# Mutations in a minibinder against Cys-tRNA(Pro)/Cys-tRNA(Cys) deacylase

The binder covered a surface of Cys-tRNA(Pro)/Cys-tRNA(Cys) deacylase where strands and a helix form a hydrophobic patch, bordered by charged side chains and glycine-containing loops. All structures and binding effects described here were computed, not measured.

Target sequence: MARDKVPATPAIRLLKQHKVKFIPHFYKYEDKGGTRASARELKVDEHLVIKTLVMEDDQQRPFIVLMHGNCEVSLKHLARQLKVKRVTPCTADRADSLTGYQTGGISPFGTRQTLPVFMEETIGNLEKIIINGGRRGLLVELSPKNLIDILSPTSVSVAI

Starting binder, 64 residues: MLSDDEVLKIAANSDDILQVRQIIVRQEREYAAKGKKDKALKKVIKKLEKILEAASKEYMKEAN

Structure prediction before any mutation:
């Protein structure tokens, strides 16, 4: 039923506004399944599925980290590279409030509040990425060039 | 007043990253108030930081 029409999330509107060529992917959302569940459902390499992590530093300044689905973020390395005392994920309620999305459906595109975006540098080397489209059960496939052009992320090297 | 073991048990059983962060902040304030010389309290803070790291990693596994 949704094959012919993509939901008009803020992320989808932004991508269309920039005339990005993207491929929508729909899957049955699994609570707490993460990118492992979506990669399995879509039968794609989890390395290509990009997590959108809403985080904050020790002064509660929020930011986004983009990371390969099959990698973890080194919190120590991230804090060091950002020159802050510590970093942690935001709570679900805070992440939802900051982004205007629902946890499990958070996209870095079209967030309610503009947040600094940090991106694992190896993401830019991929031919394609699969990232949340702003709704649970919706991912979008696009070139990392489009992500870089739209979000102007700061590169980091914090994957483990 | 909670013992070191009780503080660690509360943090370890917490489902809330914010609660664990608040516990750490309170312990860090106490450590500073004691002139940063209480080695037992420093060990508690280090254990609390590991609990926070583990909870953060678990939360990030669930992200999309």
């Amino acid at each position: 039923m949704a094959r012919d029409k993509v939901p008009a999330t803020p992320a989808i509107r932004l991508l269309k506004q920039h005339k990005v060529k993207f491929i929508p992917h729909f899957y049955k959302y699994e609570d707490k399944g993460g990118t492992r569940a979506s990669a399995r459902e879509l039968k794609v390499d989890e390395h290509l599925v990009i997590k959108t992590l809403v985080m904050e530093d020790d002064q509660q300044r929020p930011f986004i980290v983009l990371m390969h689905g099959n990698c973890e973020v080194s919190l120590k390395h991230l804090a060091r590279q950002l020159k802050v005392k510590r970093v942690t994920p935001c709570t679900a309620d805070r992440a939802d409030s900051l982004t205007g999305y629902q946890t499990g459906g958070i996209s870095p595109f079209g967030t309610r509040q503009t947040l600094p975006v940090f991106m694992e540098e190896t993401i830019g080397n991929l031919e394609k990425i699969i990232i949340n489209g702003g709704r649970r059960g919706l991912l979008v496939e696009l070139s990392p060039k489009n992500l870089i052009d739209i979000l102007s992320p700061t590169s980091v090297s914090v994957a483990i | 007043m909670l013992s070191d073991d009780e503080v660690l048990k509360i943090a370890a059983n917490s489902d809330d990253i914010l609660q664990v962060r608040q516990i750490i902040v309170r312990q860090e304030r106490e450590y500073a108030a004691k002139g940063k010389k209480d080695k037992a309290l420093k060990k508690v803070i280090k254990k609390l930081e590991k609990i926070l790291e583990a909870a953060s990693k678990e939360y990030m596994k669930e992200a999309n």

In the starting model, the binder's third helix laid Leu52, Ser56, Tyr59 and Met60 across target Thr88, Pro89 and their hydrophobic neighbours. From the binder's second helix, Arg21 paired with target Glu56, and Glu28 with target Lys85 and Arg86. Each round made one mutation in the parent sequence, the best binder up to that point, and only predicted improvements were carried forward.

## Round 1: Glutamate 28 to glutamine

Judged against the parent sequence, the glutamate 28 to glutamine variant had a looser predicted hold on the target. The glutamate had formed salt bridges with target Lys85 and Arg86, whereas the variant could not be placed reliably. Glutamine is similar in size but neutral, which suggests that the charge mattered.

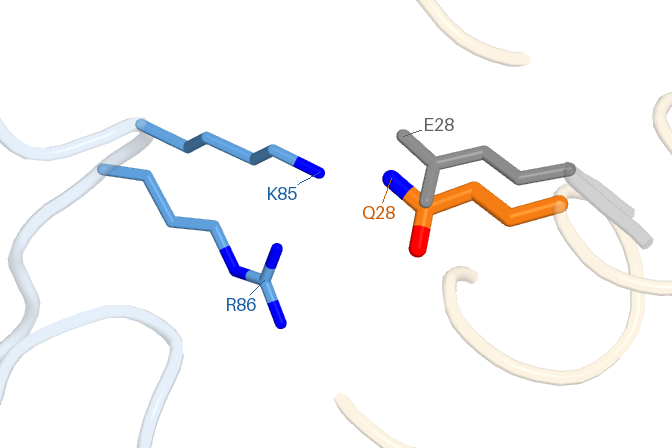
Glutamate 28 to glutamine, with the old side chain in gray, the new one in orange, and target Lys85 and Arg86 in blue. Dashes in these pictures mark polar contacts in a single prediction; a bond that most other predictions lack is treated as absent in the text.

## Round 2: Arginine 21 to asparagine

With arginine 21 to asparagine applied, predicted binding was maintained. The arginine had rested against target Glu56 and Thr88, forming a salt bridge with the former. Asparagine instead hydrogen-bonded to target Arg86, which may have offset the loss.

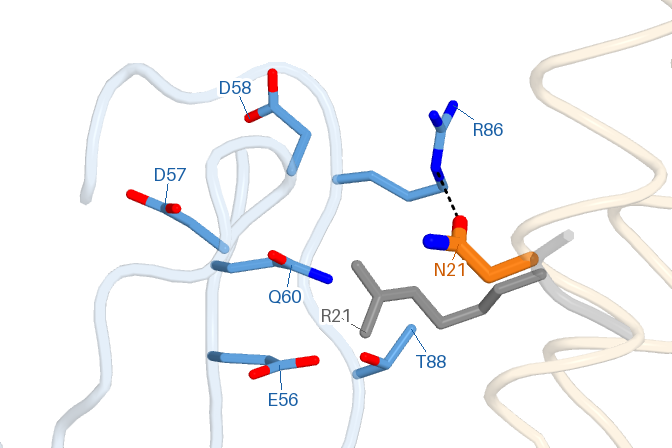
Arginine 21 to asparagine, with target Glu56, Arg86 and Thr88.

## Round 3: Glutamate 28 to tryptophan

With glutamate 28 to tryptophan in place, the binder was predicted to underperform the parent sequence. No dependable arrangement of the complex emerged. A large aromatic ring apparently could not replace the carboxylate's pairing with target Lys85 and Arg86.

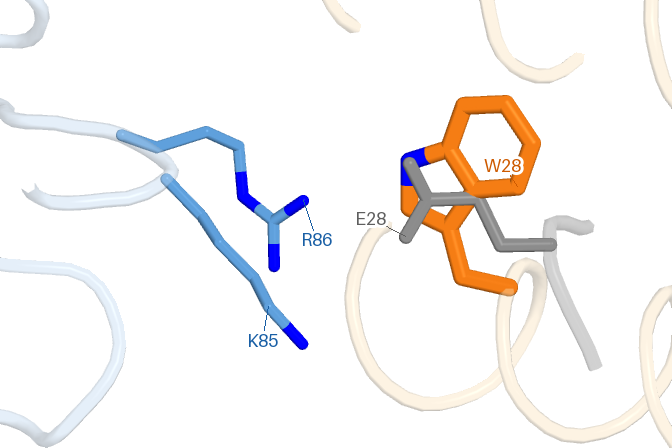
Glutamate 28 to tryptophan, with target Lys85 and Arg86.

## Round 4: Glutamate 62 to tryptophan

The glutamate 62 to tryptophan mutation helped predicted binding and entered the parent sequence. Both side chains, at the end of the third helix, lay against target Lys32, but tryptophan may have better suited the hydrocarbon portion of that lysine.

The binder's tail also rearranged. Its Asn64 met target Lys51 and formed a backbone hydrogen bond with target Gly104, while the tail lost its contact with target Gly34 and backbone bonds to target Thr35 and Thr52.

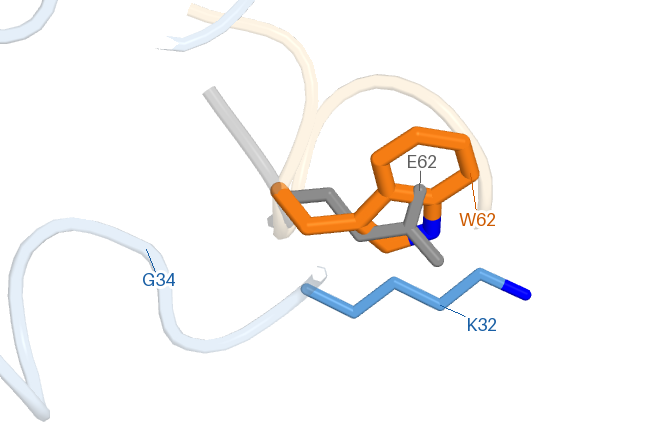
Glutamate 62 to tryptophan, with target Lys32 and Gly34.

## Round 5: Asparagine 64 to valine

Relative to the parent sequence, asparagine 64 to valine gave a firmer modelled hold and was kept alongside Trp62. The terminal residue exchanged its contacts with target Lys51 and Gly104 for packing against target Gly34. Binder Ala63 took over the Lys51 contact, binder Ile17 met target Pro89, and binder Tyr59 hydrogen-bonded to the backbone of target Cys90. A compact nonpolar terminus may have let the binder settle better.

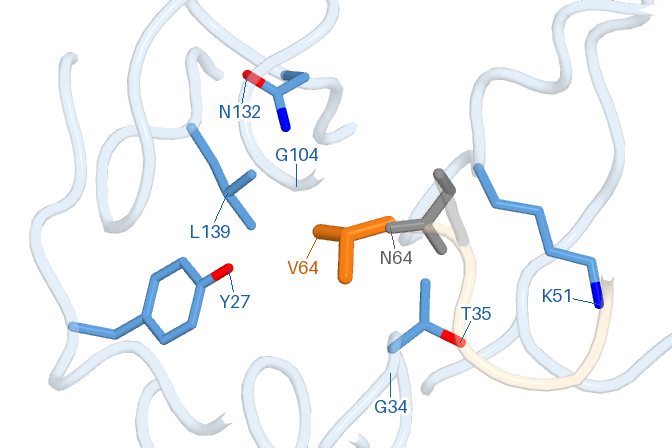
Asparagine 64 to valine, with target Gly34, Lys51, Gly104 and Asn132.

## Round 6: Glutamate 53 to phenylalanine

With glutamate 53 to phenylalanine applied, computed binding was reduced. This third-helix glutamate had only grazed target Leu75 and Lys76, while the ring packed against the leucine. The added contact apparently did not repay putting a bulky nonpolar group near the lysine.

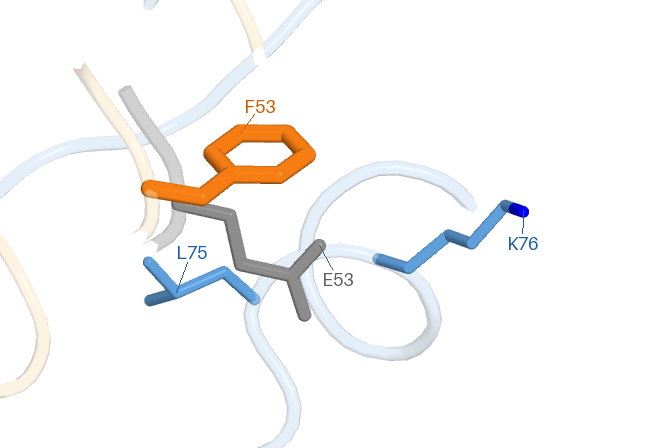
Glutamate 53 to phenylalanine, with target Leu75 and Lys76.

## Round 7: Serine 56 to isoleucine

Carrying serine 56 to isoleucine, the binder was expected to fall far short of the parent sequence. Isoleucine kept the serine's contact with target Pro89 and reached target Leu75, but the salt bridges from binder Arg21 to target Glu56 and from binder Glu28 to target Lys85 disappeared. Extra bulk at the centre of the interface probably displaced the second helix.

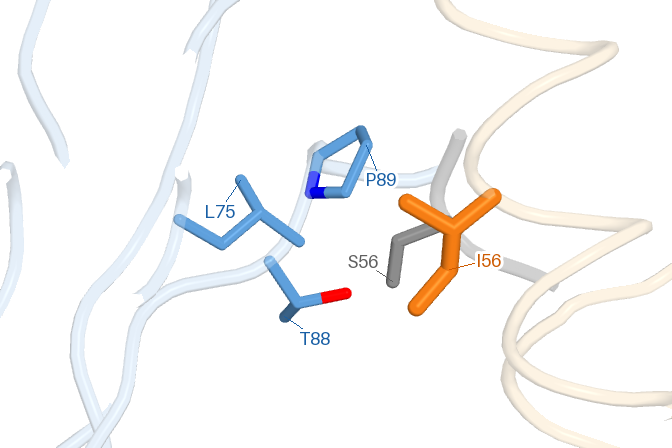
Serine 56 to isoleucine, with target Leu75, Thr88 and Pro89.

## Round 8: Alanine 63 to lysine

The alanine 63 to lysine mutation was neutral for predicted binding. In the binder's tail, alanine had contacted target Lys51 and Leu53, whereas lysine lay along target Leu53 and Thr103. The site seemed to have room for a long side chain without rewarding it.

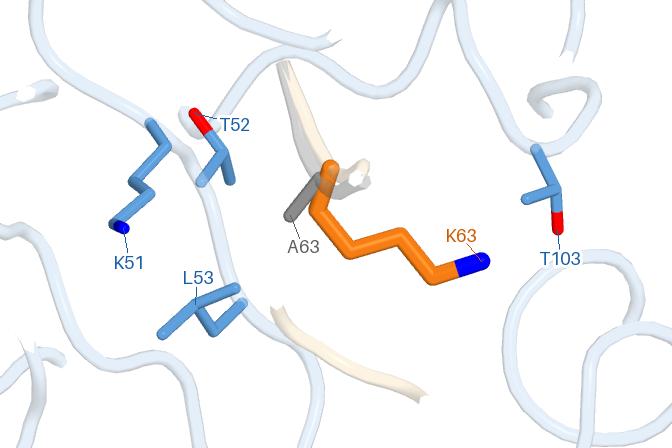
Alanine 63 to lysine, with target Lys51, Leu53 and Thr103.

## Round 9: Alanine 63 to glycine

Compared with the parent sequence, the alanine 63 to glycine variant had a far looser predicted hold. Packing against target Lys51 and Leu53 dwindled to glancing contact. Removing the methyl group probably cost a hydrophobic contact and made the tail more flexible.

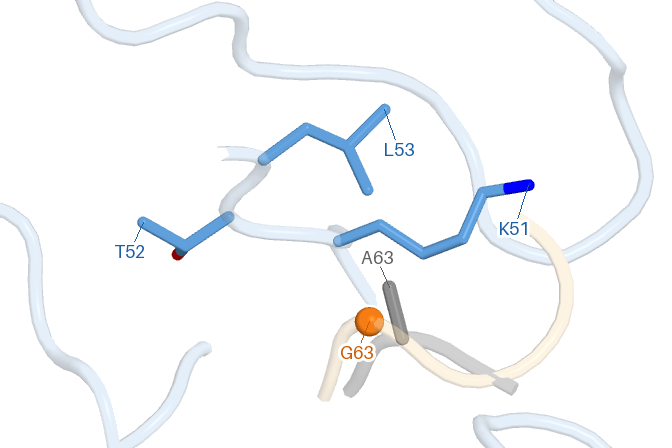
Alanine 63 to glycine, with target Lys51, Thr52 and Leu53.

## Round 10: Leucine 52 to phenylalanine

With leucine 52 to phenylalanine applied, modelled binding was greatly reduced. Leucine had fitted against target Arg86 and Thr88, but the ring retained only the threonine. Although binder Arg21 gained contact with target Arg86, binder Glu49 lost its salt bridge there, and binder Tyr59 lost its hydrogen bond to target Cys90. The larger, rigid ring likely fitted the space poorly.

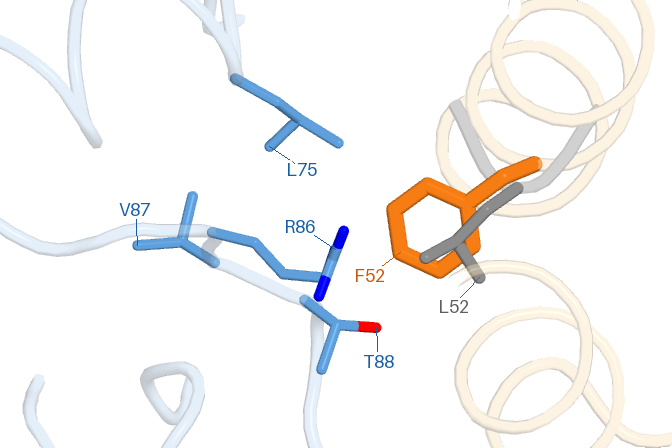
Leucine 52 to phenylalanine, with target Arg86 and Thr88.

## Round 11: Glutamate 53 to asparagine

With glutamate 53 to asparagine in place, the binder was predicted to roughly match the parent sequence. Glutamate had skimmed target Leu75 and Lys76, and asparagine skimmed only the leucine. A small, neutral polar residue thus seemed sufficient here.

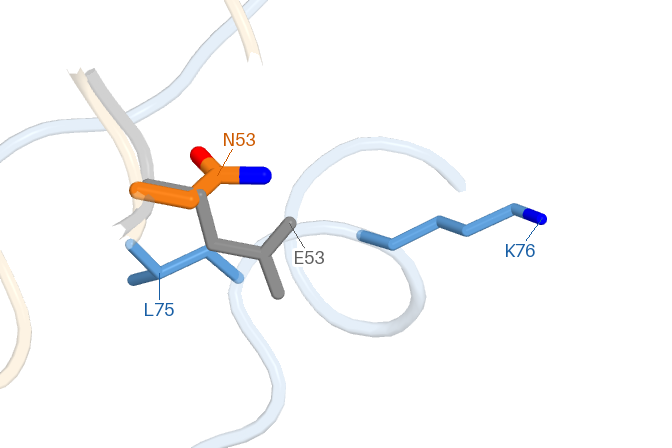
Glutamate 53 to asparagine, with target Leu75 and Lys76.

## Round 12: Glutamate 49 to arginine

The glutamate 49 to arginine mutation severely hurt predicted binding. A salt bridge from the third helix to target Arg86 became a close contact between two positive side chains, making repulsion the likely cause. Binder Glu28 also lost its pairing with target Lys85, and at target Thr88 a hydrogen bond from binder Ser56 replaced packing by binder Leu52.

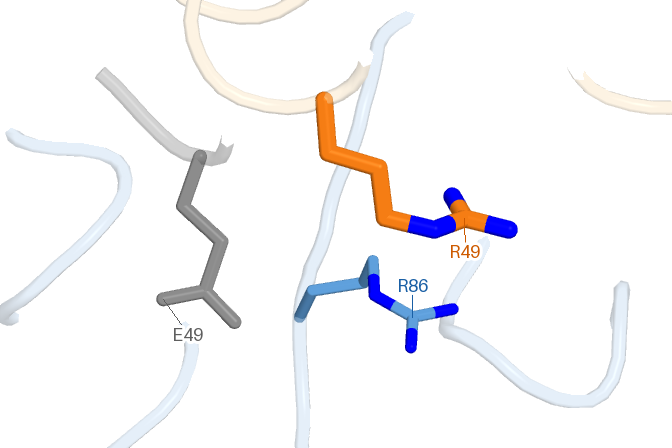
Glutamate 49 to arginine, with target Arg86.

## Round 13: Tryptophan 62 to lysine

Judged against the parent sequence, tryptophan 62 to lysine left the computed hold neither firmer nor looser. Tryptophan had covered target Lys32 and Gly33, and lysine still lay against the former despite their like charges. The binder's tail gained contacts with target Thr35 and Gly104 while releasing target Lys51. Packing and tail placement therefore seemed more important here than charge. Trp62 was retained.

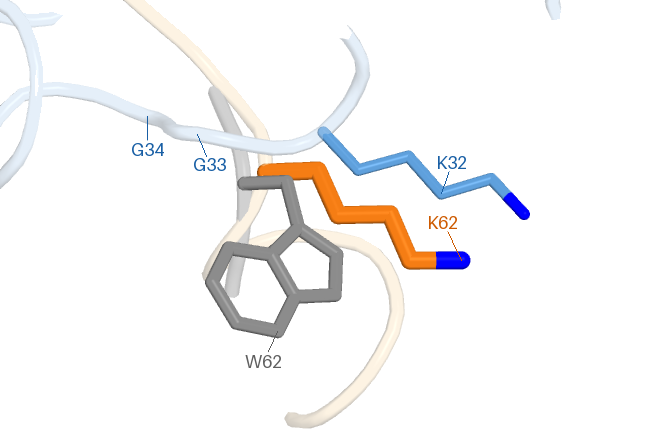
Tryptophan 62 to lysine, with target Lys32, Gly33 and Gly34.

## Round 14: Glutamate 53 to lysine

With glutamate 53 to lysine applied, binding was predicted to weaken. The marginal contacts with target Leu75 and Lys76 gave way to no consistent contact. Since neutral asparagine had been tolerated, adding positive charge near Lys76 was a likelier cause than losing the acid.

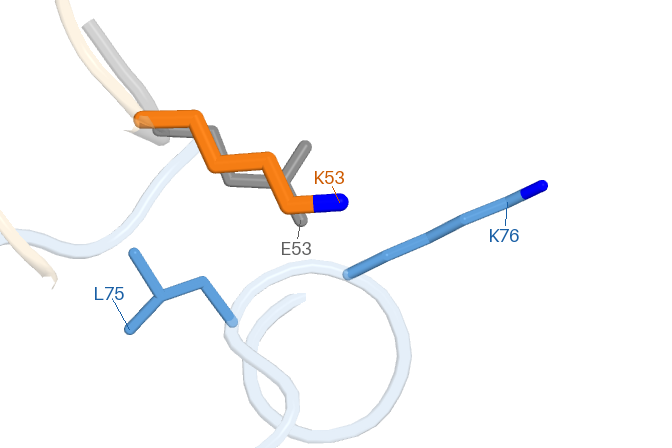
Glutamate 53 to lysine, with target Leu75 and Lys76.

## Round 15: Isoleucine 24 to glutamine

With isoleucine 24 to glutamine in place, the binder was predicted to underperform the parent sequence by a wide margin. Both side chains, on the second helix, merely brushed target Arg86. However, binder Glu28 and Glu49 lost salt bridges to target Lys85 and Arg86, respectively, and binder Arg21 lost its hydrogen bond to target Thr88 and approached the positive Arg86. A nonpolar residue here may have supported these neighbours indirectly.

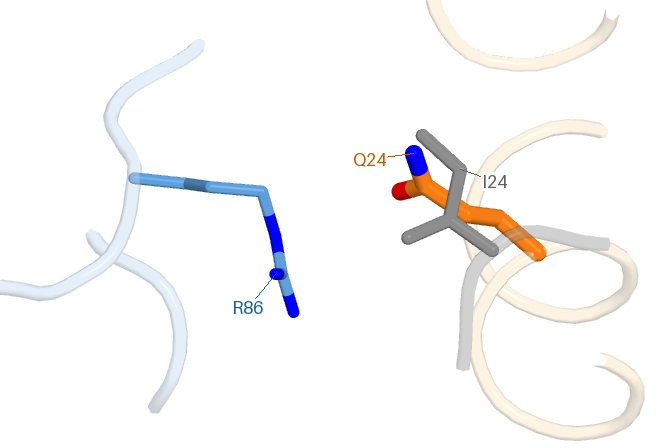
Isoleucine 24 to glutamine, with target Arg86.

## Round 16: Alanine 63 to phenylalanine

The alanine 63 to phenylalanine mutation made little difference to modelled binding. The new residue kept target Leu53, traded target Lys51 for Thr103, and made a backbone hydrogen bond with target Thr35. Binder Val64 reached target Leu139, while binder Ile17 left target Pro89. Together with lysine and glycine, this suggested that the position needed a side chain but that a methyl group sufficed.

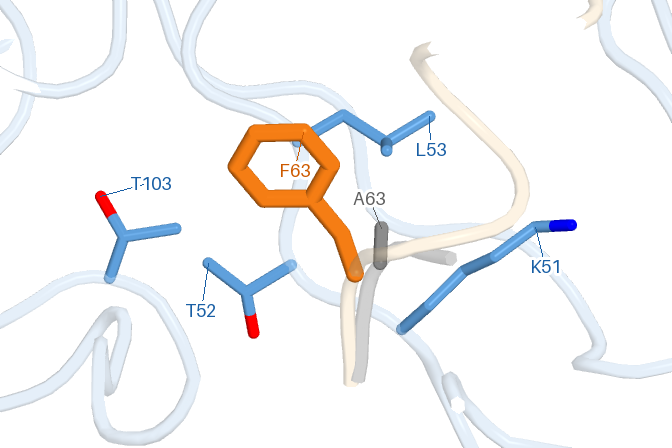
Alanine 63 to phenylalanine, with target Lys51, Leu53 and Thr103.

## Round 17: Isoleucine 24 to valine

Set against the parent sequence, the isoleucine 24 to valine variant had about the same predicted hold. Valine likewise only grazed target Arg86. Binder Glu49 lost its salt bridge to that arginine, while binder Arg21 gained a hydrogen bond to the backbone of target Asp57. Unlike glutamine, valine remained branched and nonpolar, which probably preserved the local structure.

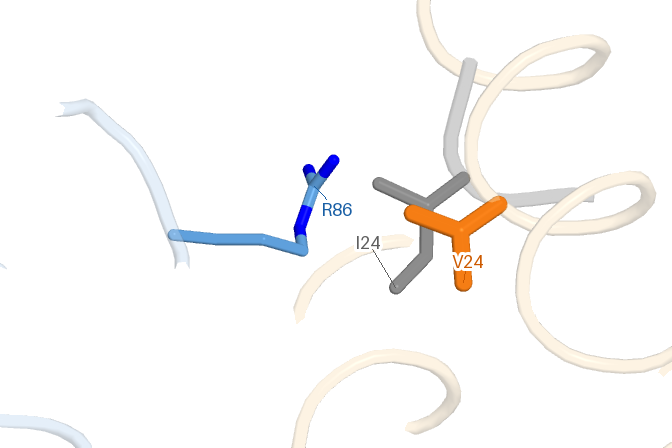
Isoleucine 24 to valine, with target Arg86.

## Round 18: Leucine 52 to histidine

With leucine 52 to histidine applied, predicted binding dropped sharply. A hydrogen bond to target Thr88 replaced packing against target Arg86 and Thr88. Binder Arg21, Glu28 and Met60 also lost interactions with target Thr88, Lys85 and Met55, respectively. Both rings tried here fared poorly, pointing to a preference for leucine's aliphatic shape.

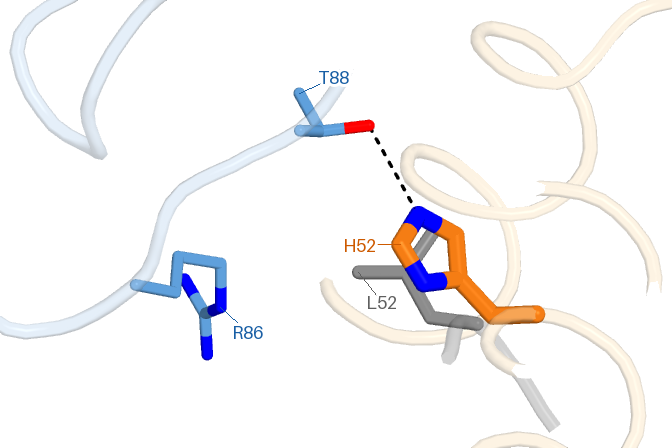
Leucine 52 to histidine, with target Arg86 and Thr88.

## Round 19: Aspartate 16 to asparagine

With aspartate 16 to asparagine in place, the binder was predicted to outbind the parent sequence by a wide margin, and the mutation was kept. Neither side chain, on the second helix, made lasting contact with the target, so direct contacts did not explain the gain.

Binder Ser14 newly met target Thr91 and hydrogen-bonded to the backbone of target Ala92, and binder Arg21 leaned against target Arg86. Meanwhile, binder Ile17 left target Pro89, and binder Tyr59 lost hydrogen bonds to the backbone of target Cys90 and Ala92. Removing the charge may have let the helix reseat.

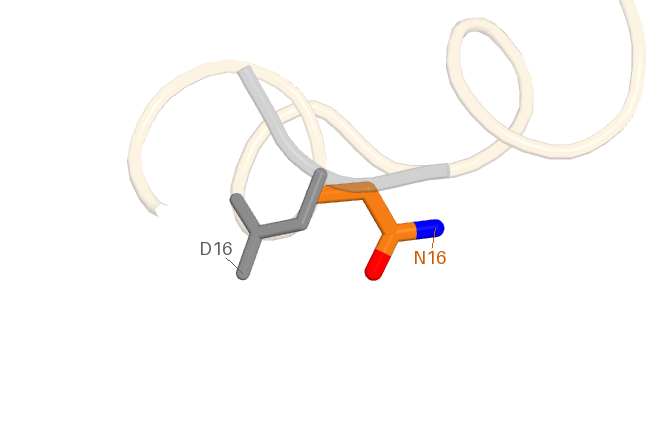
Aspartate 16 to asparagine, with no target residue near enough to be drawn.

## The best design

The best design combined aspartate 16 to asparagine, glutamate 62 to tryptophan and asparagine 64 to valine. It was predicted to bind far better than the starting binder, and its interface was modelled with confidence.

Final sequence: MLSDDEVLKIAANSDNILQVRQIIVRQEREYAAKGKKDKALKKVIKKLEKILEAASKEYMKWAV

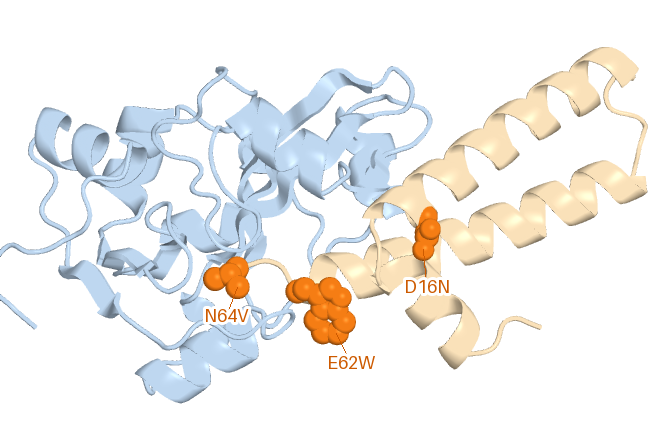
The final complex, with the target in pale blue, the binder in pale orange and the mutated side chains as orange spheres.

## What the predictions favored

At the centre, the predictions favored a close fit over target Thr88 and Pro89, with aliphatic leucine at binder position 52 and small serine at 56. Binder Tyr59 also covered Pro89, and binder Met60 sat among target Leu53, Met55, Val73, Leu75 and Pro89, although neither binder residue was varied.

Beside target Lys85 and Arg86, they favored glutamates at binder positions 28 and 49, supported by isoleucine or valine at 24. Near the binder's C terminus, they preferred tryptophan or lysine to glutamate at 62, at least a methyl group at 63, and valine to asparagine at 64. Outside the direct contacts, asparagine was strongly preferred to aspartate at 16.

The predictions argued against removing the charge at binder position 28, placing positive charge at 49 or 53, and introducing rings at 52 or 53. They also disfavored branched bulk at 56, polar glutamine at 24 and glycine at 63. A new local contact was a poor trade when the surrounding interactions came apart.